User: The target is the bacterial flagellar protein FliS.

Target sequence: MANAYGKARQRFVEQEIMNAPVQKLVLMVYDLIITSLQKGDIFKARSAIKELIDGLDFENGGEVAKNLMSLYEYAYRLIGENQIEEASKVFEELREAWVQAFFPNGY

Starting minibinder: DILDLLADDDDLIALLLKELKERAKPEFKELFGPENPELKLEPEEYFEAVRKKVVKRKRERDKETGQPPTDFDKENERKEREEEEKQ

Predicted starting complex, target first:
């Protein structure tokens, strides 16, 4: 049975997701992938990467979308080859770039 | 702390990924477009820098393990030649 503390925290996170701009949603997904890899939850990590890939807009995204696609696919394959540390590092570097691009005053 | 709650709650994860799926593509142009005043540098530079680091690290690892180039390497070799031709 979830206690009142747990329910309040779940509702807080739900509101953070529902109110977040897209650039924050992406950052939260990067963090989910990194944490999932740390915990060895490979299926969760690969599922989240597939959703990132599906969210790319090649019609309007130009070279950014192509670079992200290339990095996401590479990391997806690394995980399938059990190269978890390198996959995690790719997403840590993506996270850093994402923060610098969209949250230059801090996240 | 929020990350810990999210990572352990399948319903919250499903919500996050659903919101991403519904909003990422339609809003993509607004994030990276020339009219976004919050971008300090060209987005291409940030992610190209990541790509170059990753490629370099892979090439070094492949030399140590004797692995042949993959499609990822061939794609990046082609991009490097194209960049040189633009000089």
């Amino acid at each position: 049975m979830a206690n009142a503390y747990g329910k309040a925290r779940q509702r807080f996170v739900e509101q953070e997701i529902m109110n977040a701009p897209v650039q924050k949603l992406v950052l939260m997904v990067y963090d989910l992938i990194i944490t999932s890899l740390q915990k060895g939850d490979i299926f969760k990590a690969r599922s989240a990467i597939k959703e990132l890939i599906d969210g790319l807009d090649f019609e309007n995204g130009g070279e950014v979308a192509k670079n992200l696609m290339s990095l996401y696919e590479y990391a997806y394959r690394l995980i399938g080859e059990n190269q978890i540390e390198e996959a995690s590092k790719v997403f840590e570097e993506l996270r850093e770039a994402w923060v610098q691009a969209f949250f230059p005053n801090g996240y | 702390d929020i990350l810990d709650l999210l990572a352990d709650d399948d319903d919250l994860i499903a919500l996050l990924l659903k919101e991403l799926k519904e909003r990422a593509k339609p809003e993509f142009k607004e994030l990276f477009g020339p009219e976004n005043p919050e971008l300090k540098l060209e987005p291409e530079e940030y992610f190209e820098a990541v790509r170059k680091k990753v490629v370099k690290r892979k090439r070094e690892r492949d030399k140590e393990t004797g692995q042949p180039p993959t499609d990822f390497d061939k794609e990046n070799e082609r991009k490097e030649r194209e960049e040189e031709e633009k000089q």

All structures and effects discussed here are predicted by a model, not measured, and real binding may differ.

Is this binder improved by D1Y and D9Y?

Advisor: It appears not; predicted binding worsens. Binder Asp9 hydrogen-bonds to target Gln10, whereas Tyr9 only rests against it. Binder position 1 has no lasting contact either way, so the lost bond may be the cost. The starting design remains the baseline.

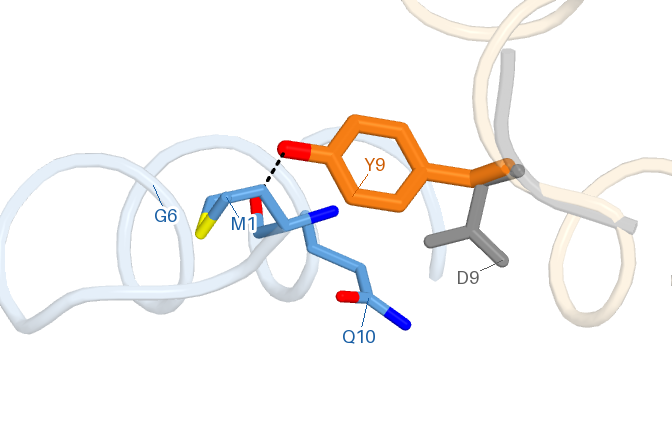
D9Y beside target Gly6 and Gln10, with the old side chain gray, the new one orange and target residues blue. These views use one predicted model apiece and draw its polar contacts as dashes; the text follows the consensus of the predictions, so the two can differ.

User: Are E19R and E48D likely to strengthen binding?

Advisor: Yes, the model expects so. Binder Arg19 keeps the glutamate's contacts with target Ile17, Met18 and Leu25 and adds a hydrogen bond to the Met18 backbone, as arginine can donate to a carbonyl. Binder Asp48 hydrogen-bonds to target Asn67, which Glu48 only grazes. Either bond may help, and this variant becomes the baseline.

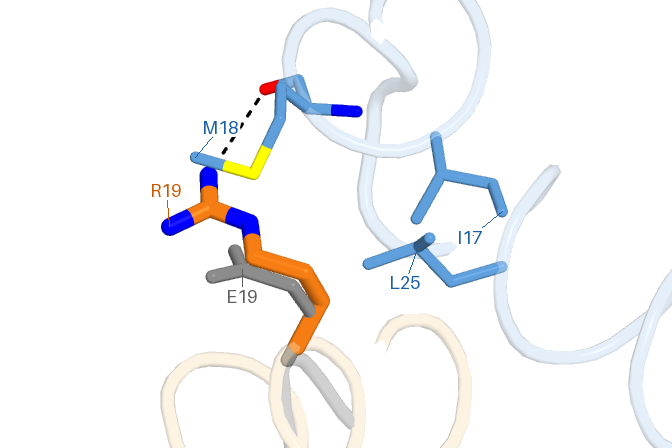
E19R with target Ile17, Met18 and Leu25.

User: Would R19K, E38P, L39K and V54I be worth keeping?

Advisor: No, predicted binding declines sharply. Binder Lys19 loses the bond to target Met18, binder Lys39 leaves target Phe102, and binder Ile54 leaves target Leu71. Proline may also distort the binder's third helix. The damage cannot be assigned to one edit.

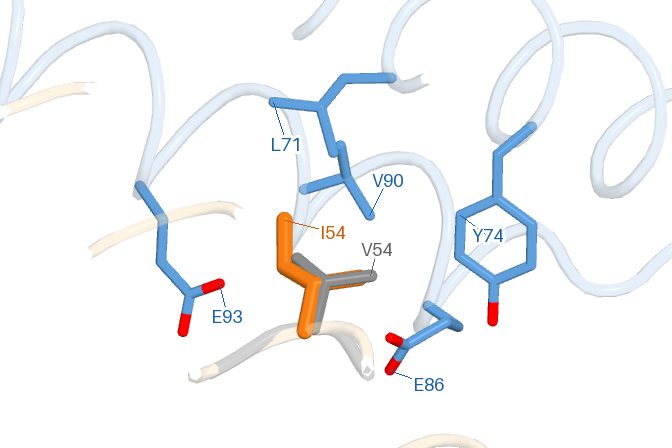
V54I with target Leu71, Tyr74 and Val90.

User: Do L15I and F28Y disrupt association with the target?

Advisor: Yes, modelled association is weaker. Binder Ile15 loses the leucine's contact with target Met18. Binder Tyr28 stays by target Leu56 and Asp57 but loses Leu68, and binder Lys25 loses its backbone bond to target Gly55. Even these conservative edits seem to unsettle the second helix.

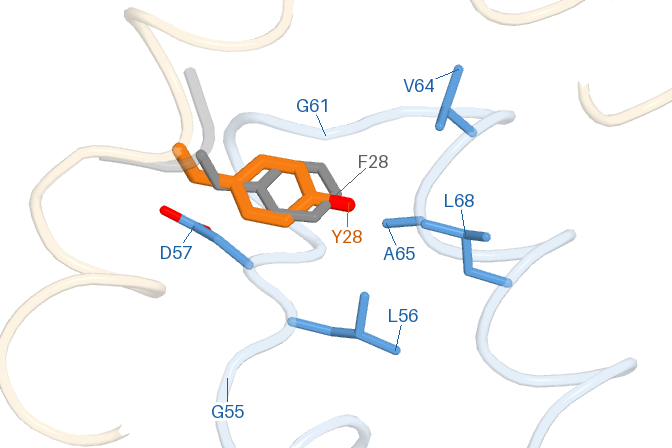
F28Y with target Gly55, Leu56, Asp57 and Leu68.

User: Is the binder improved by L5I, F28L, P43A and Y46K?

Advisor: It appears so; predicted binding is stronger. Binder Leu28 trades the ring's contacts around target Leu56 for Val22, while neighbouring binder Lys29 gains a salt bridge to target Glu59. Binder Ala43 settles against target Val64, binder Lys46 exchanges target Ala101 for Ala97, and binder Ile5 keeps the same partners. The smaller Leu28 may let its neighbours fit better, though no edit is isolated. All four join the baseline.

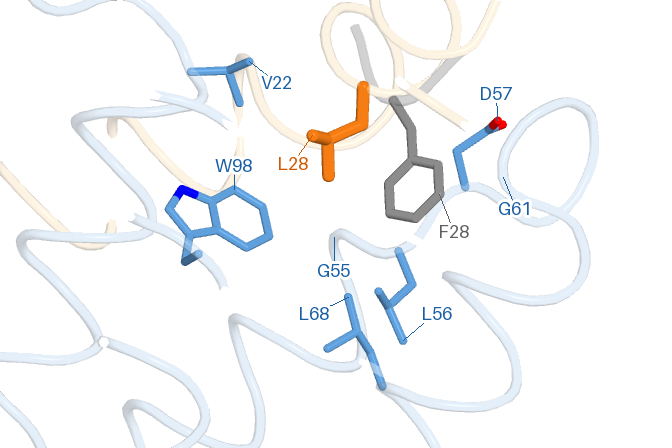
F28L with target Val22, Leu56, Asp57 and Leu68.

User: Are D1S, K21R, K46Y and D48E likely to strengthen binding?

Advisor: No, they are predicted to be neutral. Binder Arg21 forms a salt bridge with target Glu51, and binder Tyr46 adds target Ala101, but binder Ala43 loses target Val64. Ser1 and Glu48 of the binder make little or no contact. The changes may cancel, and the baseline stays.

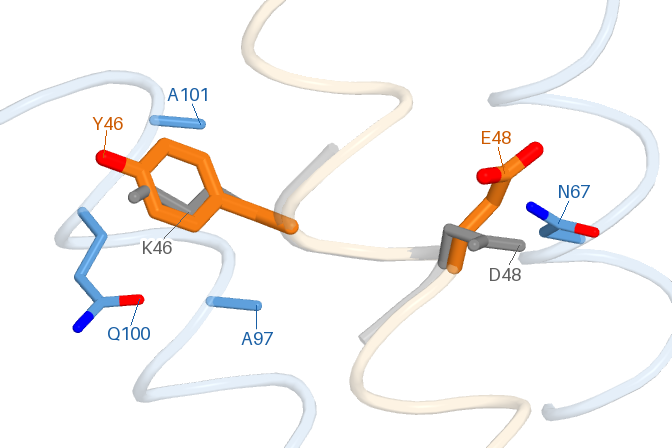
K46Y and D48E with target Asn67, Ala97, Gln100 and Ala101.

User: If L3A and L39A were adopted, would they be worth keeping?

Advisor: Not especially; computed binding barely changes. Binder Ala3 still reaches target Asp31. Binder Ala39 loses target Phe102, while binder Leu28 picks up target Val26 and Trp98. Neither replaced leucine seems essential.

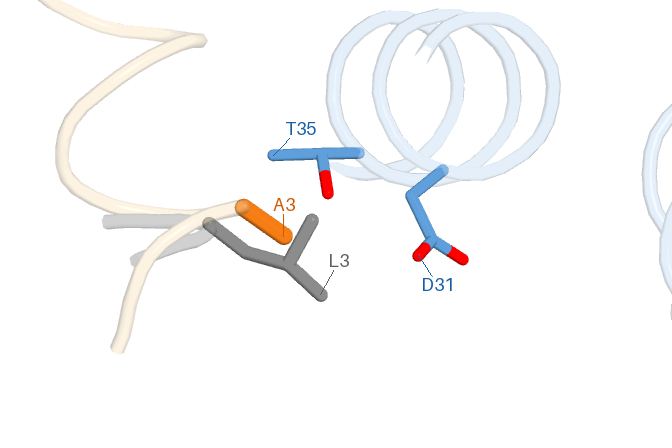
L3A with target Asp31 and Thr35.

User: Do L28F and R57L disrupt association?

Advisor: Yes, it is predicted to suffer. Binder Leu57 cannot make the arginine's salt bridges to target Glu86 and Glu93. Binder Phe28 returns to the area around target Leu56, and binder Lys29 loses its bridge to target Glu59. Either loss of charge pairing could contribute.

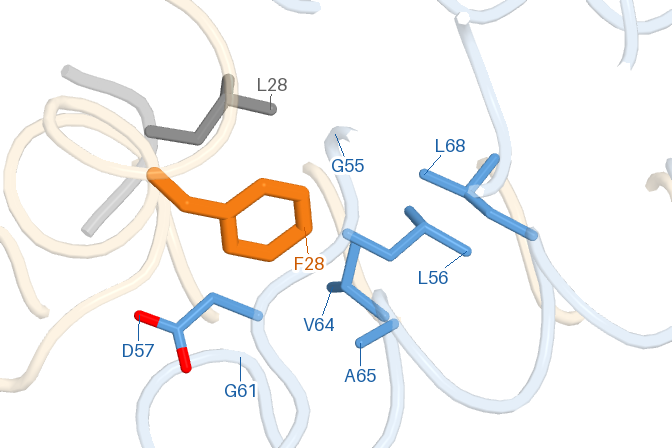
L28F with target Leu56, Asp57, Gly61 and Ala65.

User: Is the binder improved by D8G, L39A, L41G and K46R?

Advisor: It appears not; predicted binding is about the same. Binder Gly8 gives up a salt bridge to target Lys39, and binder Ala39 leaves target Phe102. Binder Arg46 adds a hydrogen bond to target Gln100, perhaps compensating. Binder position 41 has no stable partner before or after.

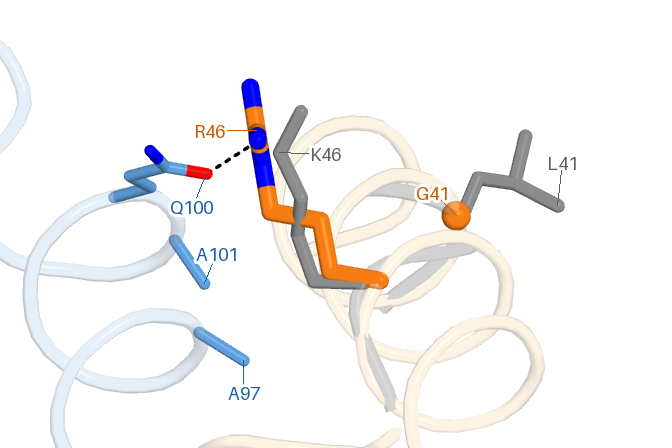
K46R and L41G with target Ala97, Gln100 and Ala101.

User: Are I13Y, R23W, E44W and K79Y likely to strengthen binding?

Advisor: No, they are expected to weaken it greatly. Binder Arg23 bonds to the backbone of target Ala20 and touches Leu25; tryptophan does neither. The binder's Arg19 and Lys25 also lose their bonds to the target backbone. Binder Tyr13 gains one at target Lys44, while binder Trp44 and Tyr79 change contacts little. The added bulk may displace the second helix.

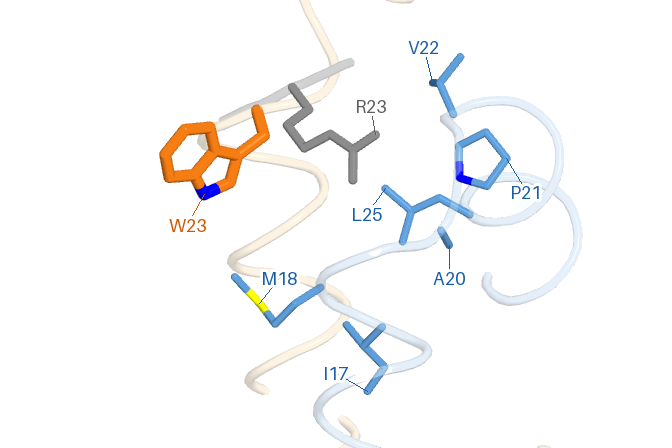
R23W with target Ala20, Val22 and Leu25.

User: Would I5D, G33N, A43V and R57K be worth adopting?

Advisor: Not especially; modelled binding hardly moves. Binder Asp5 pairs with target Arg9, binder Asn33 bonds to the backbone of target Asn60 and Gly61, and binder Val43 shifts from target Val64 to Phe102. Binder Lys57, though still positive, loses the bridges to target Glu86 and Glu93, possibly offsetting the gains.

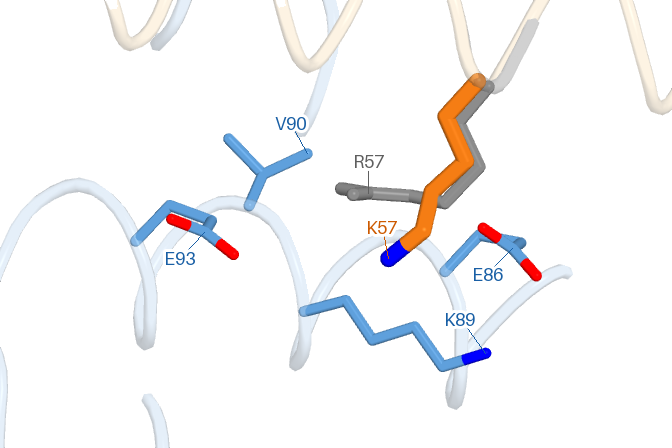
R57K with target Glu86, Lys89 and Glu93.

User: Do V50R and F72M disrupt association?

Advisor: Yes, in the prediction they do. Binder Arg50 gains salt bridges to target Glu93 and Glu96 but abandons the valine's contacts with Leu71 and Leu94. Binder Met72 keeps target Tyr74 and adds Ser70 and Leu71. Charge pairs may be a poor substitute for nonpolar packing here, although the edits are not separated.

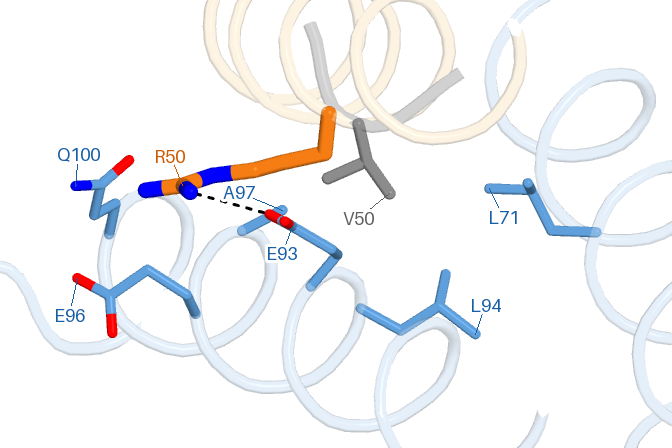
V50R with target Leu71, Glu93, Leu94 and Glu96.

User: Is the binder improved by D8Q, F47W, D48Y and F72L?

Advisor: It appears not; computed binding worsens. Binder Phe47 nestles among target Val64, Leu68, Leu94, Ala97, Trp98 and Phe102. Tryptophan loses Leu94, Ala97 and Phe102, suggesting a poorer fit despite a new backbone bond to target Asn67. Binder Gln8 also drops the bridge to target Lys39, while binder positions 48 and 72 keep their partners.

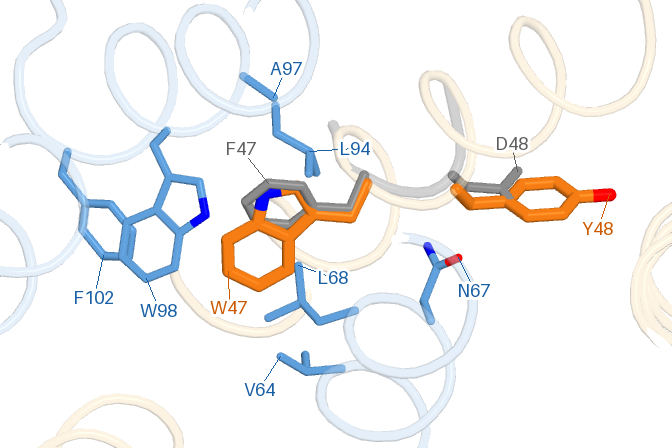
F47W and D48Y with target Val64, Asn67, Leu68, Trp98 and Phe102.

User: Are F32E and E44Y likely to strengthen binding?

Advisor: No, the model expects it to weaken. Binder Glu32 bonds to the backbone of target Gly62, Glu63 and Ala65 but loses the ring's contacts with Asn60 and Phe102. Binder Tyr44 keeps the same partners, and binder Lys29 loses its salt bridge. Drawing a charge out of water may cost more than the new bonds return.

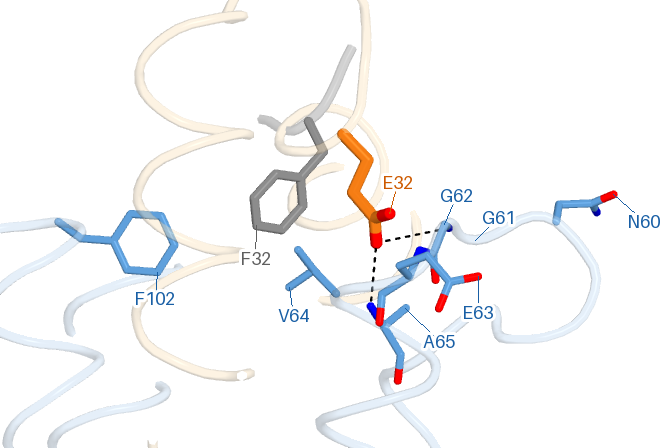
F32E with target Gly62, Glu63, Val64, Ala65 and Phe102.

User: If L16I, L20F, L28Q and T70I were adopted, would they be worth keeping?

Advisor: No, predicted binding falls steeply. Binder Ile16 loses target Val29, while binder Phe20 spreads onto target Val26 and Gly55. Binder Gln28 leaves target Val22 to bond with the Gly55 and Asp57 backbone, and binder position 70 stays off the interface. The binder's Ile2, Leu12 and Ile13 lose contacts too, so the altered shapes may shift its first two helices.

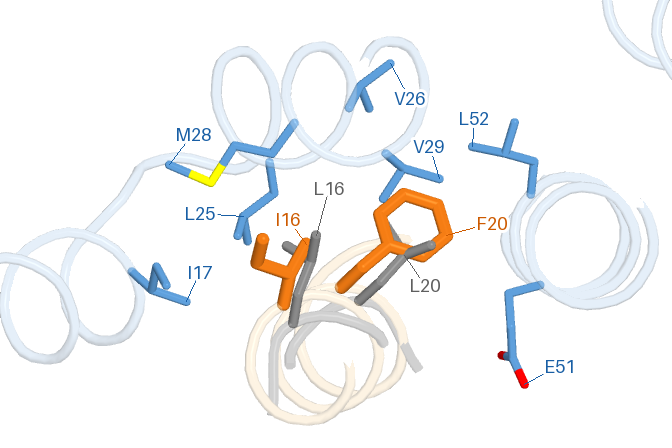
L20F and L16I with target Ile17, Val26, Met28, Val29 and Leu52.

User: Do L15A, L20V, L31E and L39F disrupt association?

Advisor: Yes, predicted association is impaired. Binder Ala15 largely lets go of target Glu14, Ile17 and Met18, and binder Val20 trades target Val29, Glu51 and Leu52 for Leu25. Binder Glu31 loses target Gln23, while binder Phe39 adds target Ala101. The shorter side chains plausibly leave gaps.

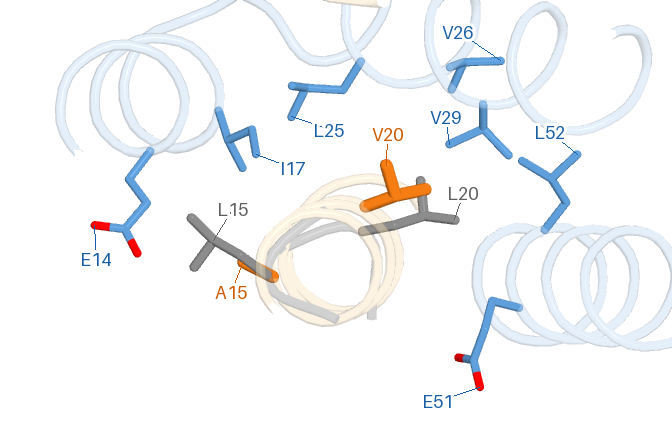
L20V and L15A with target Glu14, Ile17, Leu25, Val29 and Leu52.

User: Is the binder improved by K21R and K46Y alone?

Advisor: It appears not; predicted binding is essentially unchanged. Again binder Arg21 pairs with target Glu51, binder Tyr46 reaches target Ala101, and binder Ala43 loses target Val64. The match with the earlier variant suggests that D1S and D48E together matter little there.

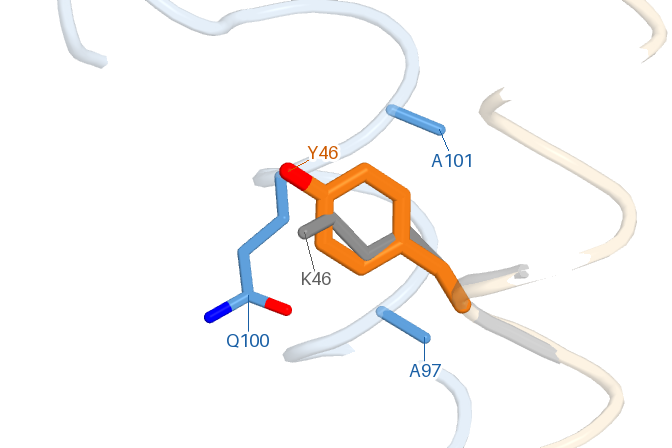
K46Y with target Ala97, Gln100 and Ala101.

User: Which design is best overall?

Advisor: The baseline carrying L5I, E19R, F28L, P43A, Y46K and E48D. It is predicted to bind far better than the start, with a confidently modelled interface.

Final sequence: DILDILADDDDLIALLLKRLKERAKPELKELFGPENPELKLEAEEKFDAVRKKVVKRKRERDKETGQPPTDFDKENERKEREEEEKQ

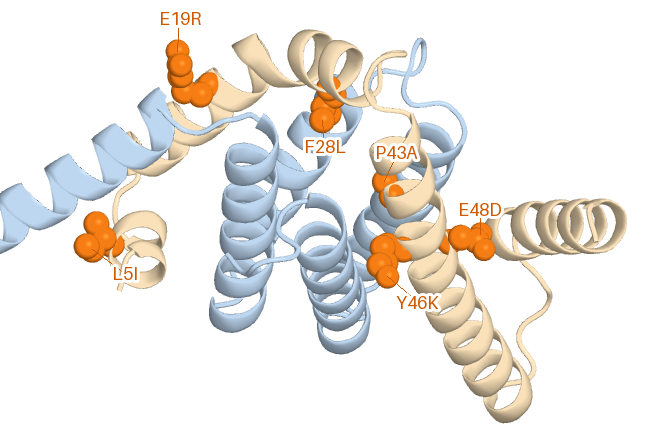
The final complex, with the target pale blue, the binder pale orange and side chains that differ from the start as orange spheres.

User: What does this target want from a binder?

Advisor: The edits come in groups, so preferences at single positions are inferences. On the binder's second helix, the predictions favor leucines at 15, 16 and 20 against target Ile17, Met18, Val29 and Leu52. They also favor arginines at binder positions 19 and 23 to bond with the target backbone, leucine at 28, phenylalanine at 32, and Lys29 within reach of target Glu59.

On the third helix, they favor binder Phe47 and Val50 on the nonpolar surface around target Leu68, Leu71, Leu94 and Trp98, with binder Arg57 facing target Glu86 and Glu93. Binder positions 3, 21, 39 and 46 appear more tolerant.

The predictions discourage resizing or reshaping the central nonpolar side chains, placing charges at binder positions 32 or 50, and replacing binder Asp9 or Arg23 with aromatics. An extra salt bridge or hydrogen bond is no assurance of better predicted binding when other contacts are lost.